The target, a putative lipoprotein from Geobacteraceae: MKKSALLMMLFLALATACSSGEDKSKELFQTAQLEENQNNIEHAKQLYKEIVTKYPKSKLAKQAQERLDSL

The starting nanobody, numbered sequentially along its chain: QVQLVESGGGSVQAGGSLRLSCAASGYTGSIIAMAWFRQAPGKGDERVAVIYKLFGRTNYADSVKGRFTISQDNAKNTVYLQMNSLKPEDTALYYCASFNFGSPNLQFSNWGQGTQVTVSS

In silico complex, binder last:
Amino acid sequence: MKKSALLMMLFLALATACSSGEDKSKELFQTAQLEENQNNIEHAKQLYKEIVTKYPKSKLAKQAQERLDSL
Amino acid sequence: QVQLVESGGGSVQAGGSLRLSCAASGYTGSIIAMAWFRQAPGKGDERVAVIYKLFGRTNYADSVKGRFTISQDNAKNTVYLQMNSLKPEDTALYYCASFNFGSPNLQFSNWGQGTQVTVSS
């Protein structure tokens, strides 16, 4: 009984962390796109790399890697 | 919608300082970057300084590094540009802009009308 409640609390905390990371990766990705459009290519690359390294499970990590590979 | 209003411009002698303010109103929760741009007569726009919502990171044009500082207050509705060691080439119309989450063109989309800065030798 107590172990089941603890496991549910751990699962909820993990889900919350994943949601926060997805929001952070969205902000990073849009910031990187802005910098790309402003011709600040090196800063854009740093931001895309931050997504890939810090938020590898984000839905945007694959897209960030694709942008890195093409720049 | 976001409205941006600049203030703090004026005339100053070379070596002097000015502090510009950009007050944001309306729905500011979608802002993820704010910047100061300047336009001197006969020149294109130059992005002078940017502050990102992402941990308050900043970026500067090479021409102003070490002299200008972008910052924001605790309310996050006002952005400042502290301009020190001013030079005549800093003479321009200074205006602020915001980049909002979800902008379809991926560019700064809200613009102030600007405040004039004139630096005399």

The site was an almost entirely helical stretch of the target, from D23 to K54. The binder's CDR1 and CDR2 both touched target E27, while CDR3 lay along target Q30, L34 and N37. Binder R47, in the framework, formed a salt bridge with target E35, and binder R57 formed another with target E50. All structures and outcomes here come from a model, so they are plausible predictions that nobody has measured.

The first mutant carried F101Y and F108H in CDR3, where F101 had rested on target K26 and Q30, and F108 on target L34 and Q38. The predicted result was about even, so the start remained the working design. Y101 kept only Q30 and H108 had no steady partner, but new packing elsewhere may have compensated.

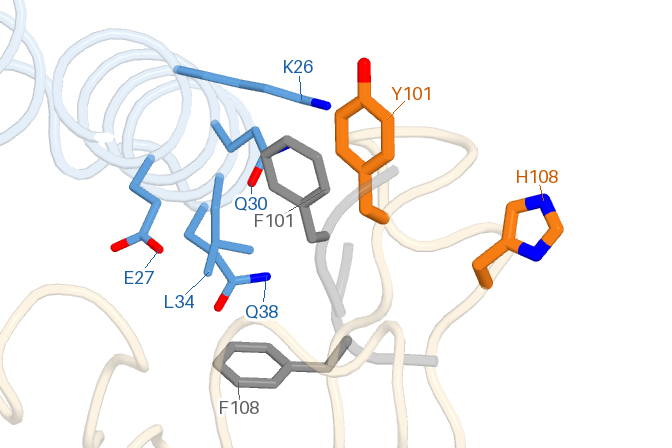
F101Y and F108H near target K26, Q30, L34 and Q38, with old side chains gray, new ones orange and target residues blue. Throughout, dashed lines are the polar contacts of just the one model drawn; only those that persist from model to model count as bonds in the text.

Next came I32L, Y52L and G102A, one in each CDR. I32 had touched target E27, Y52 had lain against target T31, E35 and H43 with a hydrogen bond to E35, and G102's backbone had bonded to target Q30. The trio was computed to be unfavorable. The model could not place this mutant reliably, leaving the cause open.

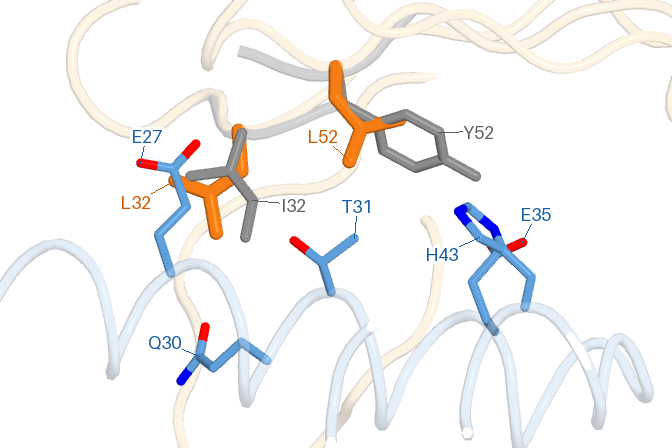
Y52L and I32L overlaid on the earlier pose, near target E27, T31 and E35.

Y52W enlarged the ring beside target E35, while F108I removed the ring on target L34. This was a predicted loss, with no dependable placement. Tryptophan lacks tyrosine's hydroxyl and needs more room, though either substitution could have been responsible.

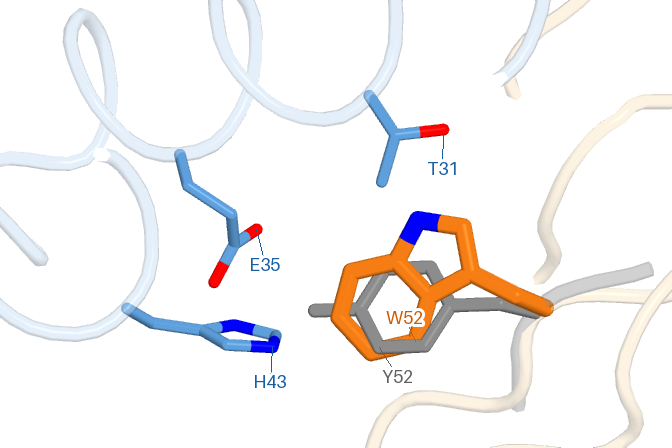
Y52W overlaid on the earlier pose, near target T31, E35 and H43.

F55S changed a CDR2 residue with no steady partner, and N100T and S103L changed two CDR3 residues that only grazed target Q30. Together they were computed to be unfavorable. The binding mode became uncertain, which such sparse contacts did not explain.

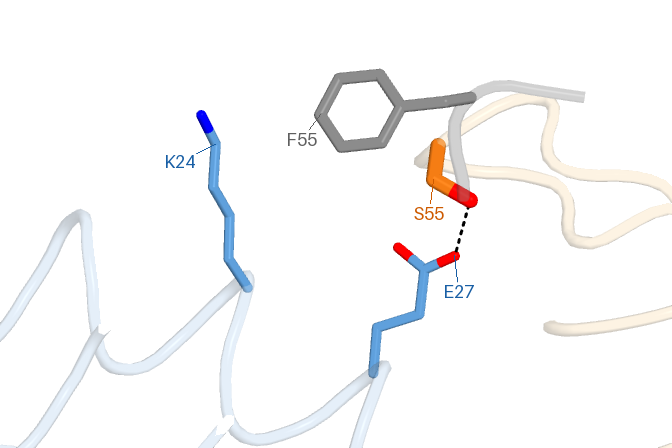
F55S near target K24 and E27.

F101P replaced the ring on target K26 and Q30, alongside S109N, at a CDR3 position with no lasting contact. The pair brought a predicted gain and became the working design. P101 kept Q30, and N109 stayed unengaged. Binder I32 moved from target E27 to Q30, binder F55 reached target K24, and binder Q107 bonded to the backbone of target N37, although binder G102 lost its hydrogen bond. Proline restricts backbone motion and may have steadied the loop.

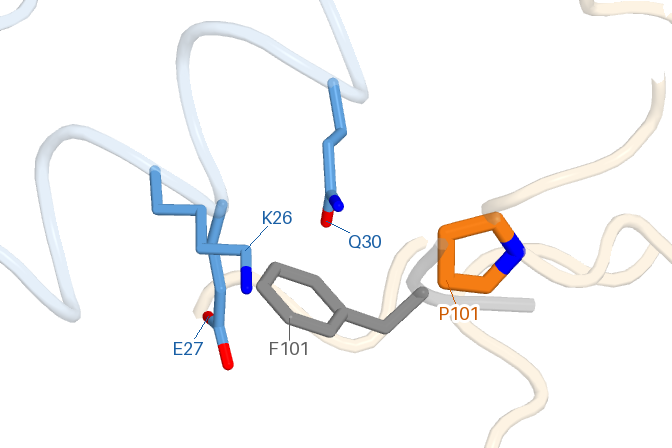
F101P near target K26, E27 and Q30.

Within CDR2, V50I lengthened a residue without steady target contact, and F55T replaced the ring now on target K24. A predicted loss followed. With no trustworthy pose, the lost ring could not be told apart from crowding within the binder.

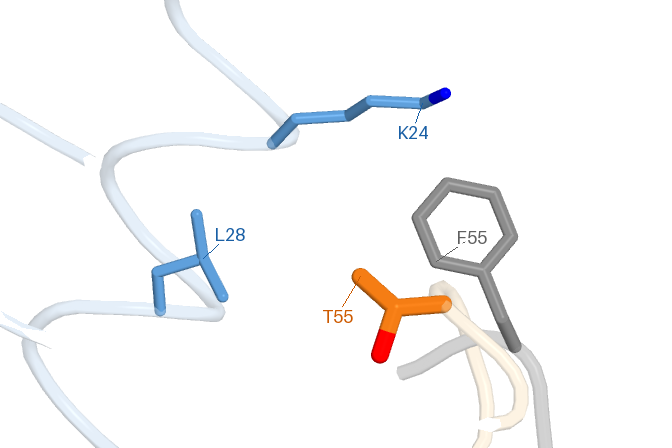
F55T near target K24 and L28.

F55T was then paired with F108Y, which added a hydroxyl to the ring on target L34 and Q38. This mutant was computed to be strongly unfavorable, and its position on the target was unresolved. Perhaps threonine could not replace the ring's packing in this version of CDR2.

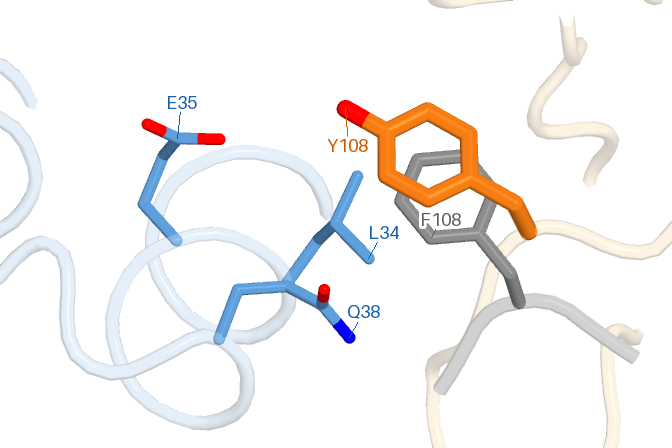
F108Y near target L34, E35 and Q38.

Y52R, F55L and F108V exchanged three aromatics, which had touched target E35, K24 and L34, respectively. The predicted loss was large, and no convincing complex emerged. Arginine could in principle pair with E35, but shedding three rings may have cost too much packing.

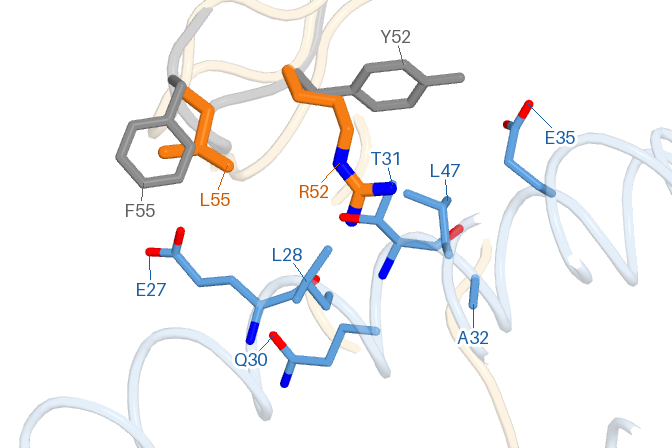
Y52R and F55L overlaid on the earlier pose, near target E27, L28, T31 and E35.

I32N and Y52N put small amides where the binder had rested on target Q30 and on T31, E35 and H43. They were computed to be highly unfavorable, with the pose again in doubt. Asparagine offers little nonpolar surface and is costly to bury without hydrogen-bond partners, a possible explanation.

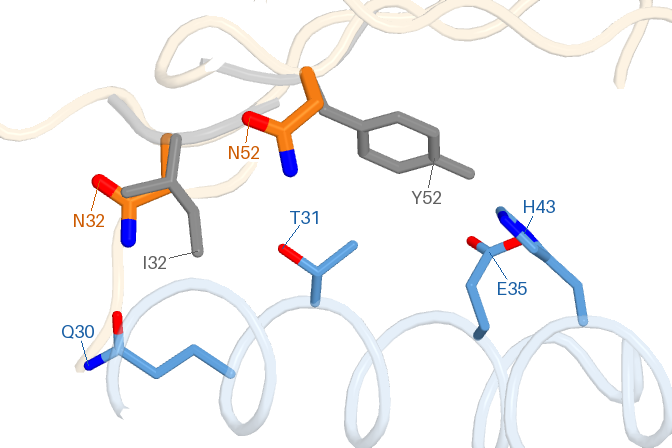
Y52N and I32N overlaid on the earlier pose, near target Q30, T31 and E35.

A33I enlarged a CDR1 residue that just brushed target L34, and Y52W again replaced the tyrosine beside target E35. The result was a large predicted loss. No reliable pose was found, and the added bulk may simply not have fitted.

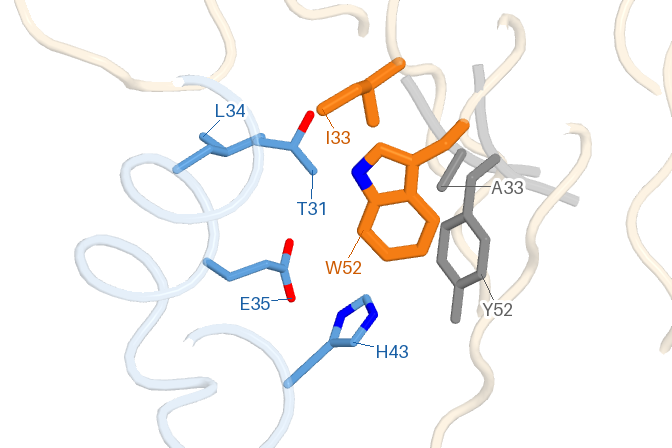
Y52W and A33I near target T31, L34, E35 and H43.

The following mutant combined Y52L, F55T and F99Y, changing the rings on target T31, E35 and H43, on K24, and, in CDR3, on L34. It was computed to be strongly favorable and became the working design. L52 gave up the bond to E35 and nestled against target E27, L28 and T31. T55 touched target K24 and L28 and hydrogen-bonded to E27 through both backbone and side chain. Binder K53 added a backbone bond to E27, while Y99 stayed on L34.

Y52L and F55T had each appeared in losing mutants, but never together. Shrinking both may have let CDR2 settle around the acidic E27, although Y99's contribution was not separated from theirs.

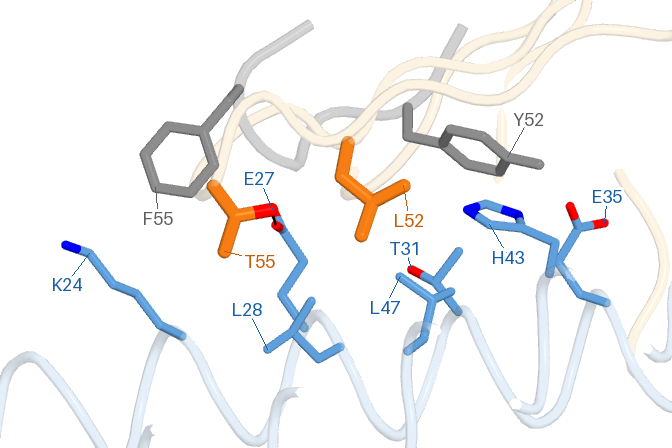
Y52L and F55T near target K24, E27, L28, T31 and E35.

I32L reshaped the side chain now on target E27 and Q30, and N105D put a negative charge in CDR3 at the fringe of target N37. This gave a large predicted loss. L32 added target T31 and D105 made a backbone bond to N37, while binder R57 and L106 lost packing on target L47 and Q33. That exchange hardly explained so large a drop.

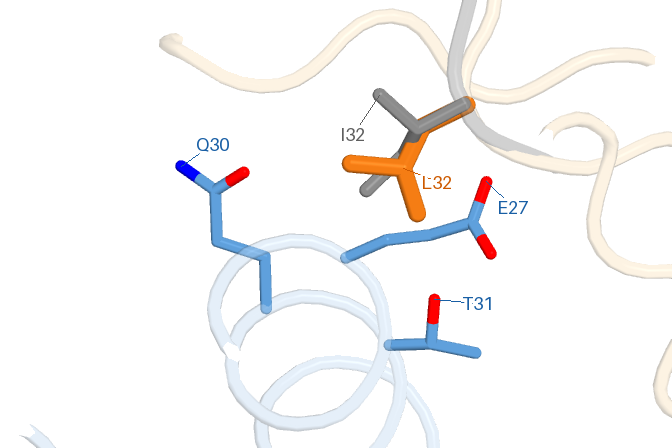
I32L near target E27, Q30 and T31.

L54Y enlarged the CDR2 residue that lay on target D23 and K24 and bonded through its backbone to E27, while Y99L removed the ring on target L34. The pair was computed to be very unfavorable and could not be placed with confidence. Crowding at one patch or thinner packing at the other could account for it.

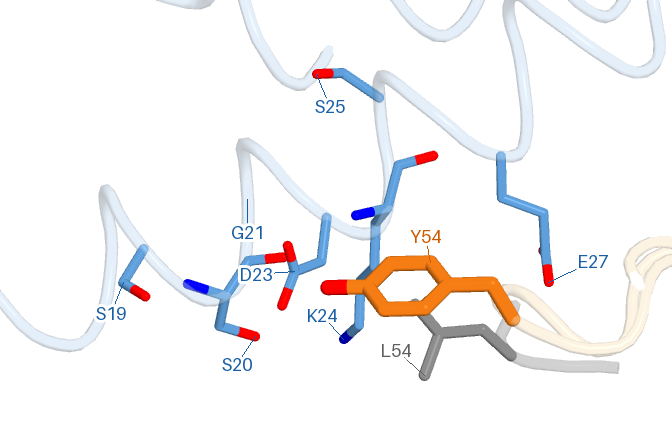
L54Y overlaid on the earlier pose, near target D23, K24 and E27.

I32L returned with P101L, both at positions touching target Q30. The predicted loss was steep. L32 kept its partners, but L101 moved to target K26 and E27 and the pose shifted. Binder L52 left target E27 and L28, and the salt bridge to target E35 passed from binder R47 to R57. Losing proline may have loosened CDR3, though I32L remained a suspect too.

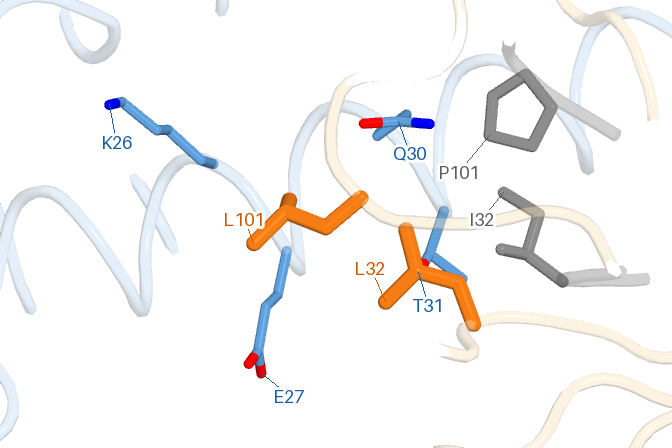
I32L and P101L near target K26, E27, Q30 and T31.

N59T altered CDR2's contact with target H43, while Y99M and P101Y changed the residues on target L34 and Q30. The model computed these to be markedly unfavorable and offered no firm pose. Tyrosine at 101 had been tolerated in the first mutant, but here it displaced proline, and a flexible methionine may have covered L34 less well than a ring.

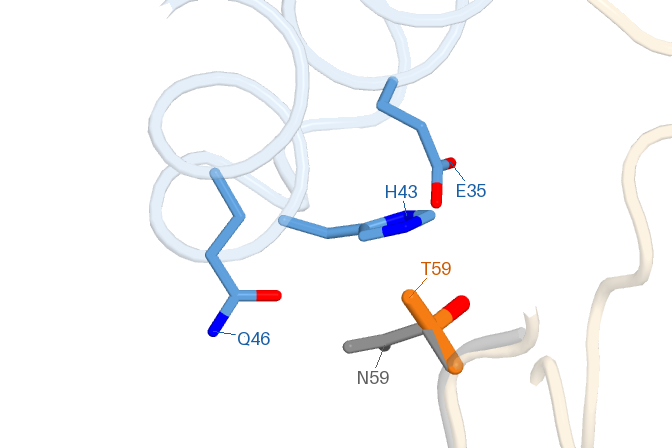
N59T overlaid on the earlier pose, near target E35, H43 and Q46.

Q107T shortened a CDR3 residue that skimmed target L34, N37 and Q38, and F108Y modified the ring on L34. The outcome was a predicted gain, and both were kept. T107 still grazed L34 and Q38, and Y108 stayed on L34, so the contacts gave no clear reason. F108Y's earlier loss had come with a different CDR2, which suggested that context mattered.

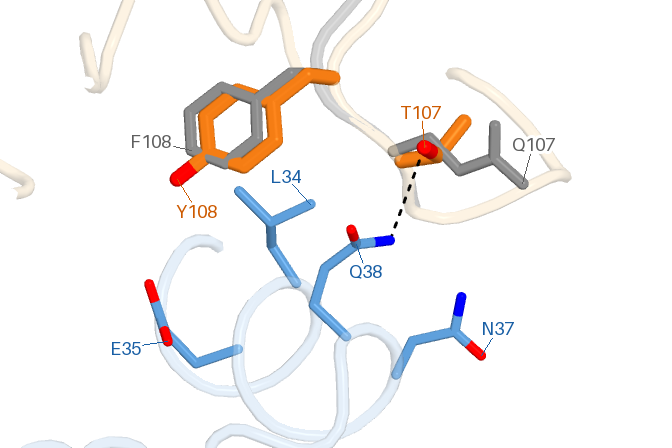
F108Y and Q107T near target L34, N37 and Q38.

That mutant was the best overall, a large predicted gain over the start with a confidently modelled interface. It carried Y52L, F55T, F99Y, P101 from F101P, Q107T, F108Y and S109N: QVQLVESGGGSVQAGGSLRLSCAASGYTGSIIAMAWFRQAPGKGDERVAVILKLTGRTNYADSVKGRFTISQDNAKNTVYLQMNSLKPEDTALYYCASYNPGSPNLTYNNWGQGTQVTVSS

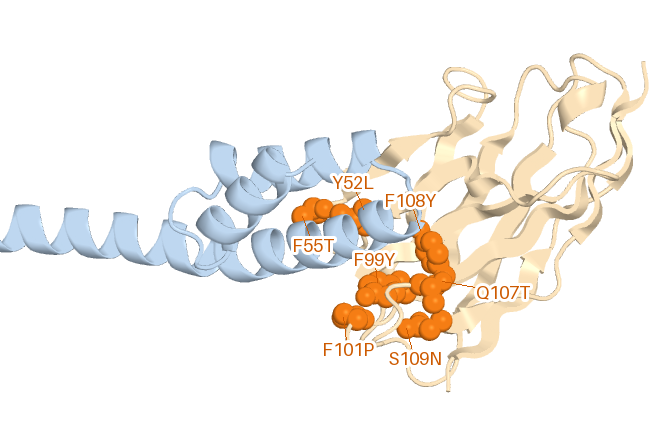
The final complex, with the target pale blue, the binder pale orange and side chains that differ from the start as orange spheres.

For this target, the predictions favor a CDR2 that hydrogen-bonds to target E27 through the backbone of binder residues 53 to 55 and a small hydroxyl side chain at 55. Leucines at binder 52 and 54 supply the packing, on target L28 and T31 and on D23 and K24. In CDR3, the predictions favor aromatics at 99 and 108 over target L34, proline at 101 against target Q30, and the retained L106 along target Q33 and N37. Binder arginines at 47 and 57 complement target E35 and E50, though neither was varied.

The predictions argue against mutants with tryptophan, arginine or asparagine at binder 52, tyrosine at 54, leucine or asparagine at 32, or no ring at 99. Every substitution was tried in company, so these preferences belong to combinations: L52 and T55, in particular, were favored only when they arrived together, alongside Y99.